Designing a nanobody against ribosomal protein S27

The target is ribosomal protein S27 from Alphaproteobacteria, possibly a single domain of it: MLTALVLVCSIVATPDLRNCDALNARIVMLVPQAYESPVTCAMHGQAYLAETAIGRALSGNDRVKIVCLRQEALNELIAKLPNQ

The starting nanobody, numbered straight along its chain rather than by an antibody scheme, is: QVQLQESGGGLVQPGGSLRLSCAASGSTFSDYFMGWYRQPPGKQREWVATITPDGETYYADSVKGRFAISRDNAKNTVYLQMNDLKPEDTAVYYCNAFNPLIISWGQGTQVTVSS

All structures and binding effects described here come from prediction, and none from measurement.

1. What happens when the starting nanobody, our first template, takes two swaps, phenylalanine 33 to asparagine in CDR1 and aspartate 54 to phenylalanine in CDR2? Result: The pair is predicted to be harmful. Neither template nor mutant has a reliable placement on the target, so there are no contacts to explain why.

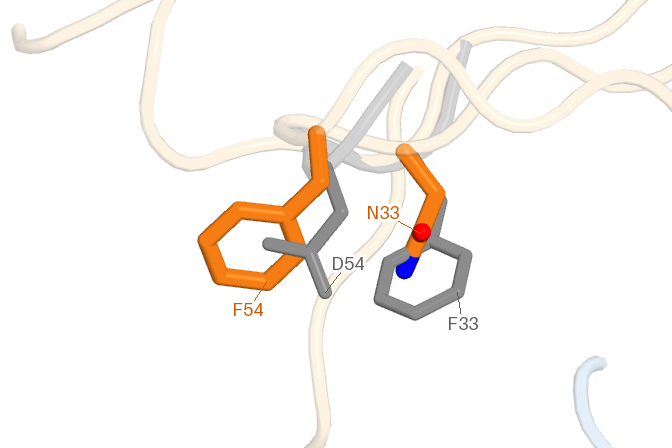
Phenylalanine 33 to asparagine and aspartate 54 to phenylalanine, with the old binder laid onto the new pose, old side chains gray, new ones orange, and no target residue (blue in these close-ups) near enough to draw. In every panel, a dashed line is a polar contact in that particular model; the discussion ignores those that don't recur across predictions.

2. How about aspartate 54 to threonine, together with leucine 101 to phenylalanine in CDR3? Result: Computed binding goes down. The mutant sheds a charge and gains an aromatic ring, but its position on the target remains uncertain.

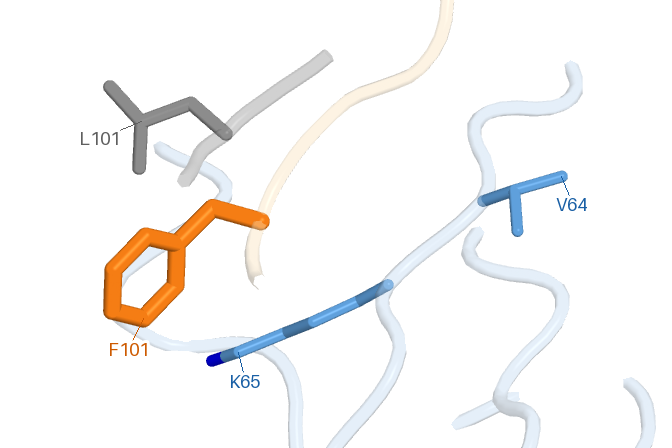
Leucine 101 to phenylalanine near target Val64 and Lys65, with the old binder laid onto the new pose.

3. What follows from aspartate 54 to tryptophan, plus proline 100 to leucine in CDR3? Result: The modelled interface deteriorates, again without a dependable pose. Every swap at binder position 54 has come with a partner, so we cannot blame that position alone.

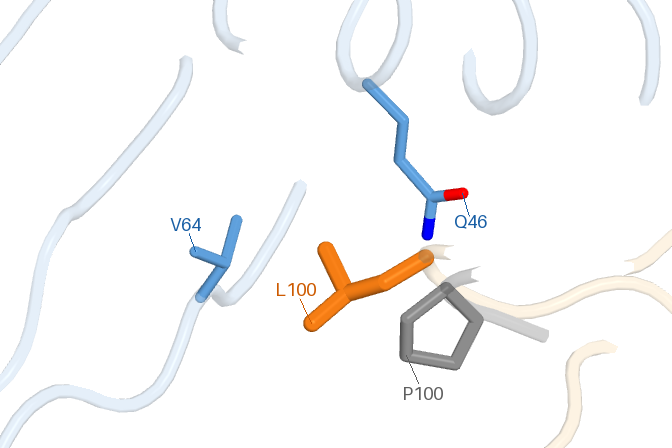
Proline 100 to leucine near target Gln46 and Val64, with the old binder laid onto the new pose.

4. What do asparagine 99 to arginine and proline 100 to arginine do in CDR3? Result: They are predicted to be harmful. These long, positive side chains bring no well-defined docking, and the cause of the decline is unclear.

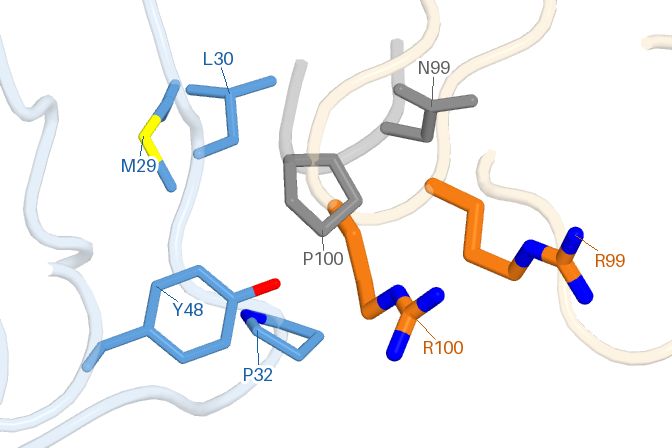
Asparagine 99 to arginine and proline 100 to arginine, with target Met29, Leu30, Pro32 and Tyr48.

5. How does a mutant with aspartate 31 to methionine in CDR1 and proline 100 to tryptophan fare? Result: Its computed binding goes down. Both swaps add hydrophobic bulk, yet the model still cannot place the nanobody with confidence.

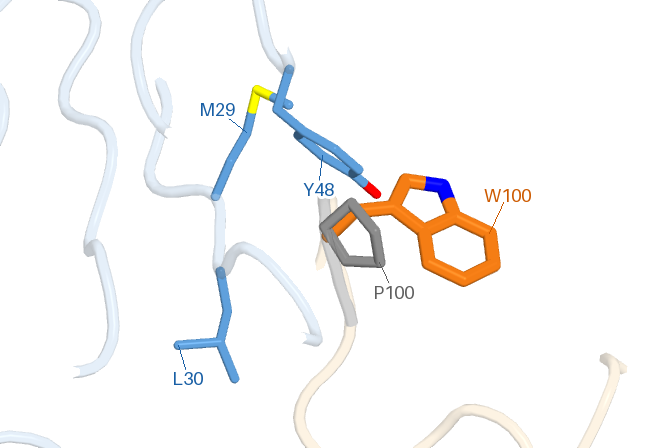
Proline 100 to tryptophan, with target Met29, Leu30 and Tyr48.

6. What about proline 53 to tyrosine in CDR2, on its own? Result: This swap is predicted to be harmful. Replacing proline frees the backbone and could alter the loop, but without a trustworthy pose that is only a guess. The starting sequence remains the template.

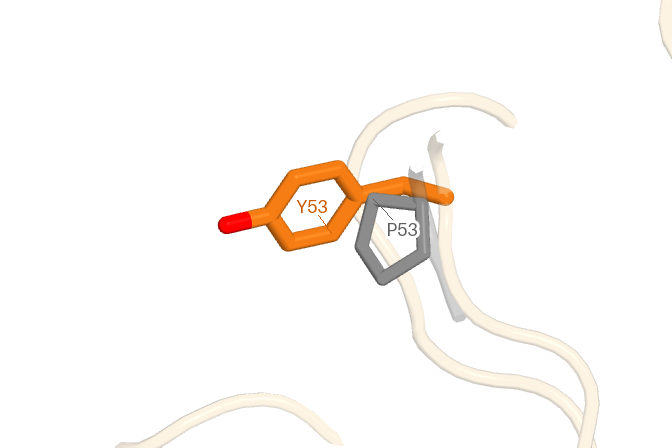
Proline 53 to tyrosine, with the old binder laid onto the new pose and no target residue near enough to draw.

7. What comes of threonine 52 to phenylalanine in CDR2, with isoleucine 103 to leucine in CDR3? Result: The modelled interface improves, and this mutant becomes the template. A credible pose now appears. Binder Phe52 rests against target Gln33 and Gln71, whose side chains offer flat amides and short hydrocarbon stretches to a ring. Binder Leu103 nestles against the nonpolar target residues Ile78 and Leu81, and forms a main-chain hydrogen bond with target Gln84. The two sites plausibly serve as anchors, though this mutant cannot divide the credit.

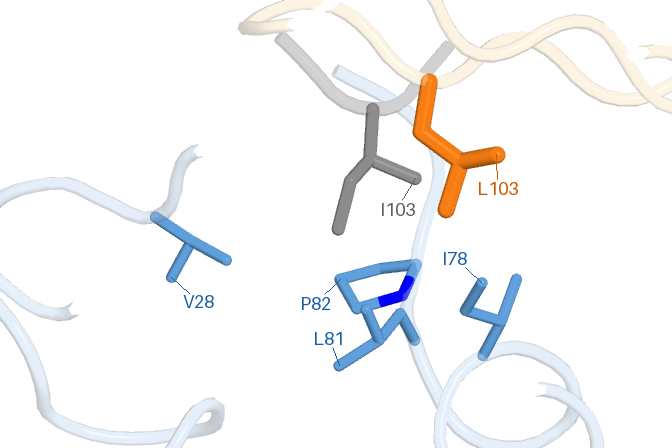
Isoleucine 103 to leucine, with target Val28, Ile78, Leu81 and Pro82.

8. What is the effect of tyrosine 58 to arginine in CDR2? Result: Computed binding goes down. Tyrosine lies against target Gln71, while arginine only grazes it. Binder Trp47 also loses its packing on target Glu72, and binder Thr50 its hydrogen bond to target Asn75. The ring may help seat this whole side of the nanobody against the target's helix.

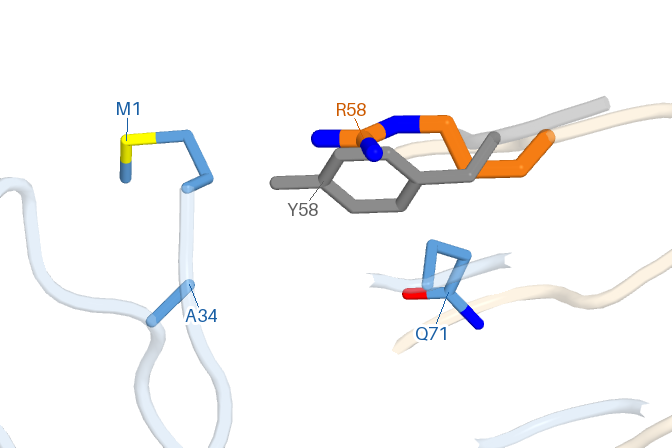
Tyrosine 58 to arginine, with target Met1, Ala34 and Gln71.

9. How do threonine 50 to glutamate in CDR2 and phenylalanine 98 to isoleucine in CDR3 fare together? Result: They are predicted to be harmful, and the pose becomes unreliable. In the template, Thr50 hydrogen-bonds to target Asn75, and Phe98 fits against target Leu30 and Ile78. Glutamate may be too long for the first job, or isoleucine too small for the second.

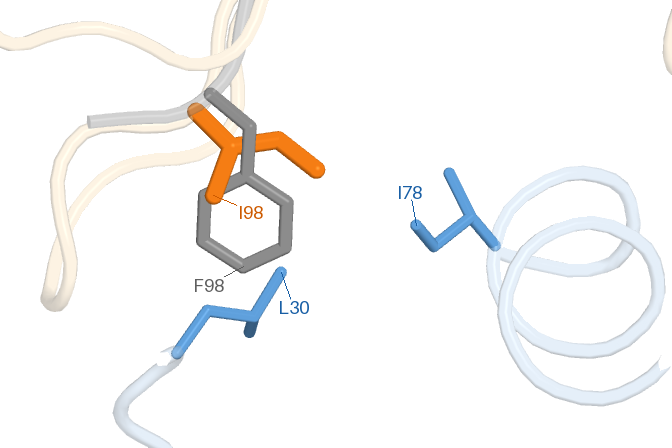
Phenylalanine 98 to isoleucine, with target Leu30 and Ile78.

10. What happens with phenylalanine 33 to methionine and leucine 101 to asparagine? Result: The modelled interface improves greatly, and both swaps enter the template. Binder Phe33 touches target Leu30, Val31 and Pro32, whereas methionine keeps only Leu30. Asn101, like the leucine before it, meets target Met29 and Ile54. The gains lie elsewhere: binder Pro53 now reaches target Pro32, and binder Pro100 reaches target Met29. Slimmer or more flexible side chains may let the loops settle closer, but neither swap can claim the benefit alone.

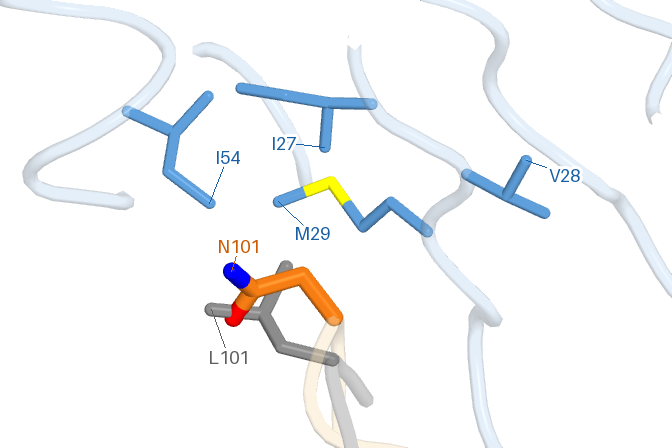
Leucine 101 to asparagine, with target Ile27, Val28, Met29 and Ile54.

11. What should we expect from tyrosine 58 to valine with asparagine 101 to isoleucine? Result: Computed binding goes down sharply. In this template Tyr58 spans target Met1 and Gln71, but valine reaches only Gln71. Ile101 keeps target Ile54 and loses Met29, so a greasier side chain does not guarantee more packing. Binder Thr50's bond to target Asn75 and binder Pro100's contact with Met29 also disappear. Either swap could be responsible.

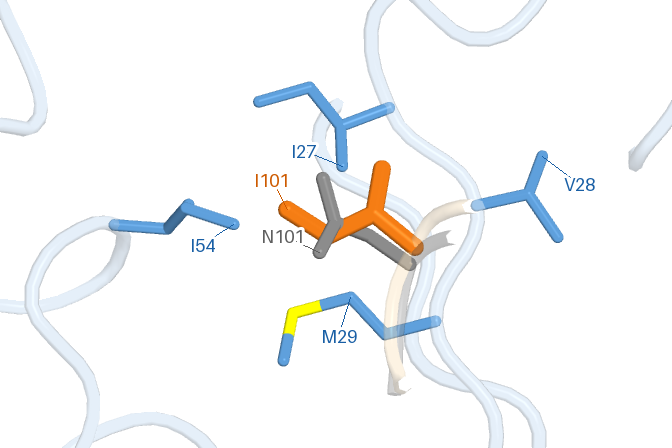
Asparagine 101 to isoleucine, with target Ile27, Val28, Met29 and Ile54.

12. What does phenylalanine 52 to threonine, the starting residue, do by itself? Result: It is predicted to be very harmful. The ring covers target Thr3, Pro32, Gln33 and Gln71, while threonine merely brushes Gln71, and binder Pro53 leaves target Pro32. New hydrogen bonds from the framework, Tyr37 to target Asn75 and Arg45 to target Leu81 and Asn83, do not compensate. This single swap isolates the value of Phe52, which probably lies in its broad packing surface.

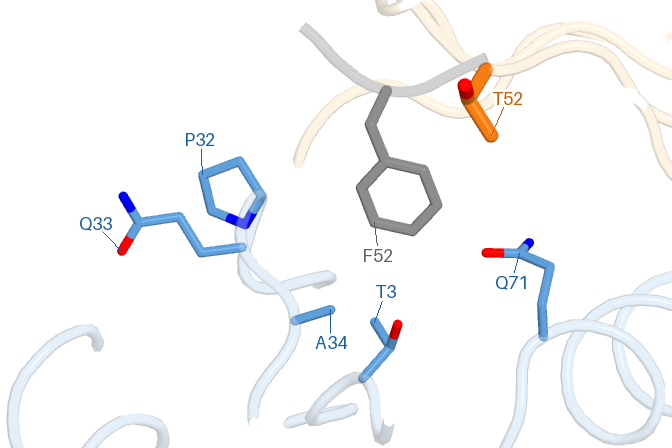
Phenylalanine 52 to threonine, with target Thr3, Pro32, Gln33, Ala34 and Gln71.

13. And phenylalanine 52 to lysine, paired with serine 104 to histidine in CDR3? Result: The modelled interface deteriorates badly. Lysine trades the ring's packing for a hydrogen bond to target Gln71, and histidine loses serine's faint touch on target Asn83. The pose shifts, parting binder Pro53 from target Pro32 and binder Asn101 from target Met29. Given mutant 12, losing the ring is the likely cause, although His104 may contribute.

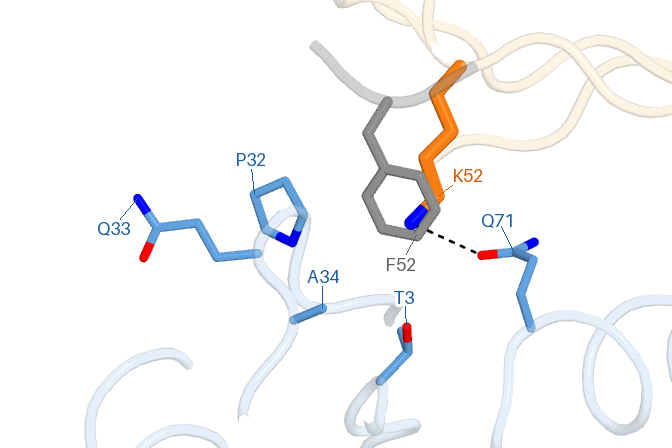
Phenylalanine 52 to lysine, with target Thr3, Pro32, Gln33, Ala34 and Gln71.

14. How does leucine 103 to threonine turn out? Result: Computed binding goes down steeply. Leucine lies against target Ile78, Leu81 and Gln84, but threonine retains only Leu81, and the main-chain bond to Gln84 is gone. Binder Trp47 and Asn101 also lose packing, on target Glu72 and Met29 respectively. A short, polar side chain seems unable to fill this hydrophobic patch and hold the backbone in place.

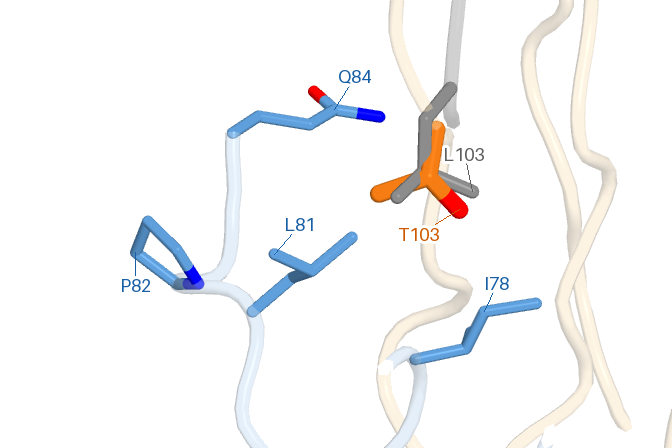
Leucine 103 to threonine, with target Ile78, Leu81, Pro82 and Gln84.

15. What does tyrosine 58 to arginine do in the present template? Result: Here it is predicted to be very harmful. Arginine packs against target Gln71 but misses Met1. As in mutant 8, binder Trp47 and Thr50 lose their holds on target Glu72 and Asn75, and this time binder Pro100 also leaves target Met29. The repeat suggests that a flexible, charged chain cannot stand in for the rigid ring.

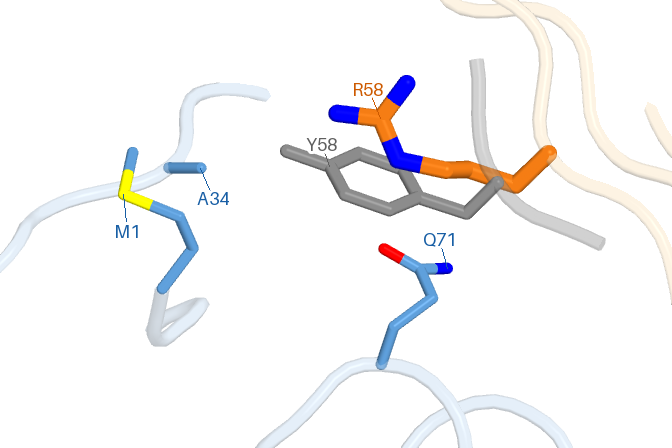
Tyrosine 58 to arginine, with target Met1, Ala34 and Gln71.

16. What about leucine 103 to phenylalanine with serine 104 to lysine? Result: The modelled interface deteriorates. Phe103 keeps leucine's contacts and adds target Pro82, while Lys104 hydrogen-bonds to the backbone of target Gln84. Binder Met33 and Phe98 gain packing on target Leu74 and Leu5, though binder Asn101 loses target Met29. The contacts do not explain the decline, a reminder that more touching need not mean a better design.

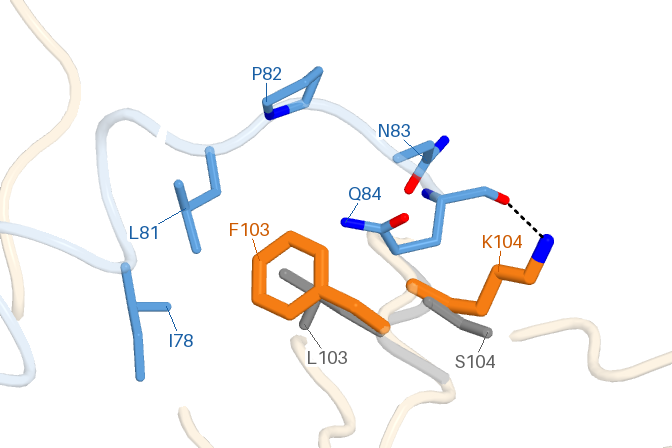
Leucine 103 to phenylalanine and serine 104 to lysine, with target Ile78, Leu81, Pro82, Asn83 and Gln84.

17. What follows from proline 53 to alanine with asparagine 99 to glutamate? Result: Computed binding goes down a long way. Binder Pro53 sits against target Pro32, and binder Asn99 lightly touches target Tyr48, but neither replacement keeps a stable contact. Binder Pro100 loses target Met29 as well. A looser CDR2, a poorly placed charge or both may be at fault.

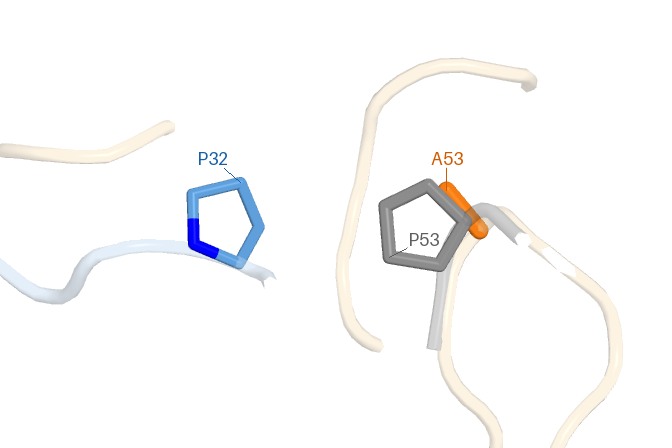
Proline 53 to alanine, with target Pro32.

18. What is the effect of proline 100 to aspartate? Result: The swap is predicted to be helpful, and the mutant becomes the template. Aspartate preserves proline's main-chain hydrogen bond with target Leu30 and its packing on target Tyr48, while both it and binder Asn101 lose contact with target Met29. These contacts do not account for the gain. A small, polar residue may suit the loop's shape better. Leucine, arginine and tryptophan here came with other swaps and no reliable pose, so they offer no fair comparison.

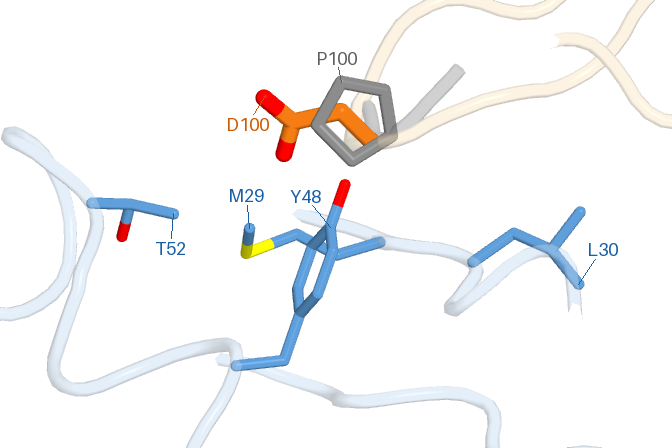
Proline 100 to aspartate, with target Met29, Leu30, Tyr48 and Thr52.

Mutant 18 is the best design overall, with a confidently modelled interface and far better predicted binding than the start. It carries Met33, Phe52, Asp100, Asn101 and Leu103: QVQLQESGGGLVQPGGSLRLSCAASGSTFSDYMMGWYRQPPGKQREWVATIFPDGETYYADSVKGRFAISRDNAKNTVYLQMNDLKPEDTAVYYCNAFNDNILSWGQGTQVTVSS

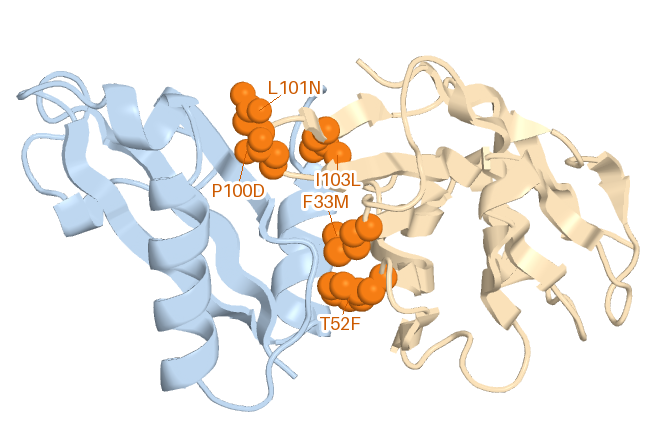
The whole final complex, with the target pale blue, the binder pale orange and the side chains that differ from the start as orange spheres.

So what does this target want from a binder? The predictions favor aromatic rings in CDR2: Phe52 across target Thr3, Pro32, Gln33, Ala34 and Gln71, and Tyr58 against target Met1 and Gln71. They also favor a medium-sized hydrophobic residue, Leu103, on target Ile78 and Leu81, with its backbone bonded to Gln84. Single swaps support each of these choices, and likewise aspartate over proline at binder position 100, where the backbone pairs with target Leu30.

Other preferences rest on paired swaps and are less certain. They are flexible Met33 on target Leu30, aromatic Phe98 on Leu30 and Ile78, rigid Pro53 on Pro32, and small polar side chains at Thr50, Asn99 and Asn101, which meet target Asn75, Tyr48 and Ile54 respectively. Binder framework residues Tyr37, Arg45, Trp47 and Trp105, never varied here, complete the modelled interface along the target's stretch from Glu72 to Asn83.

The predictions argue against small or positively charged replacements for the CDR2 rings, against a short polar residue at binder position 103, and against counting on extra hydrogen bonds to make up for lost packing.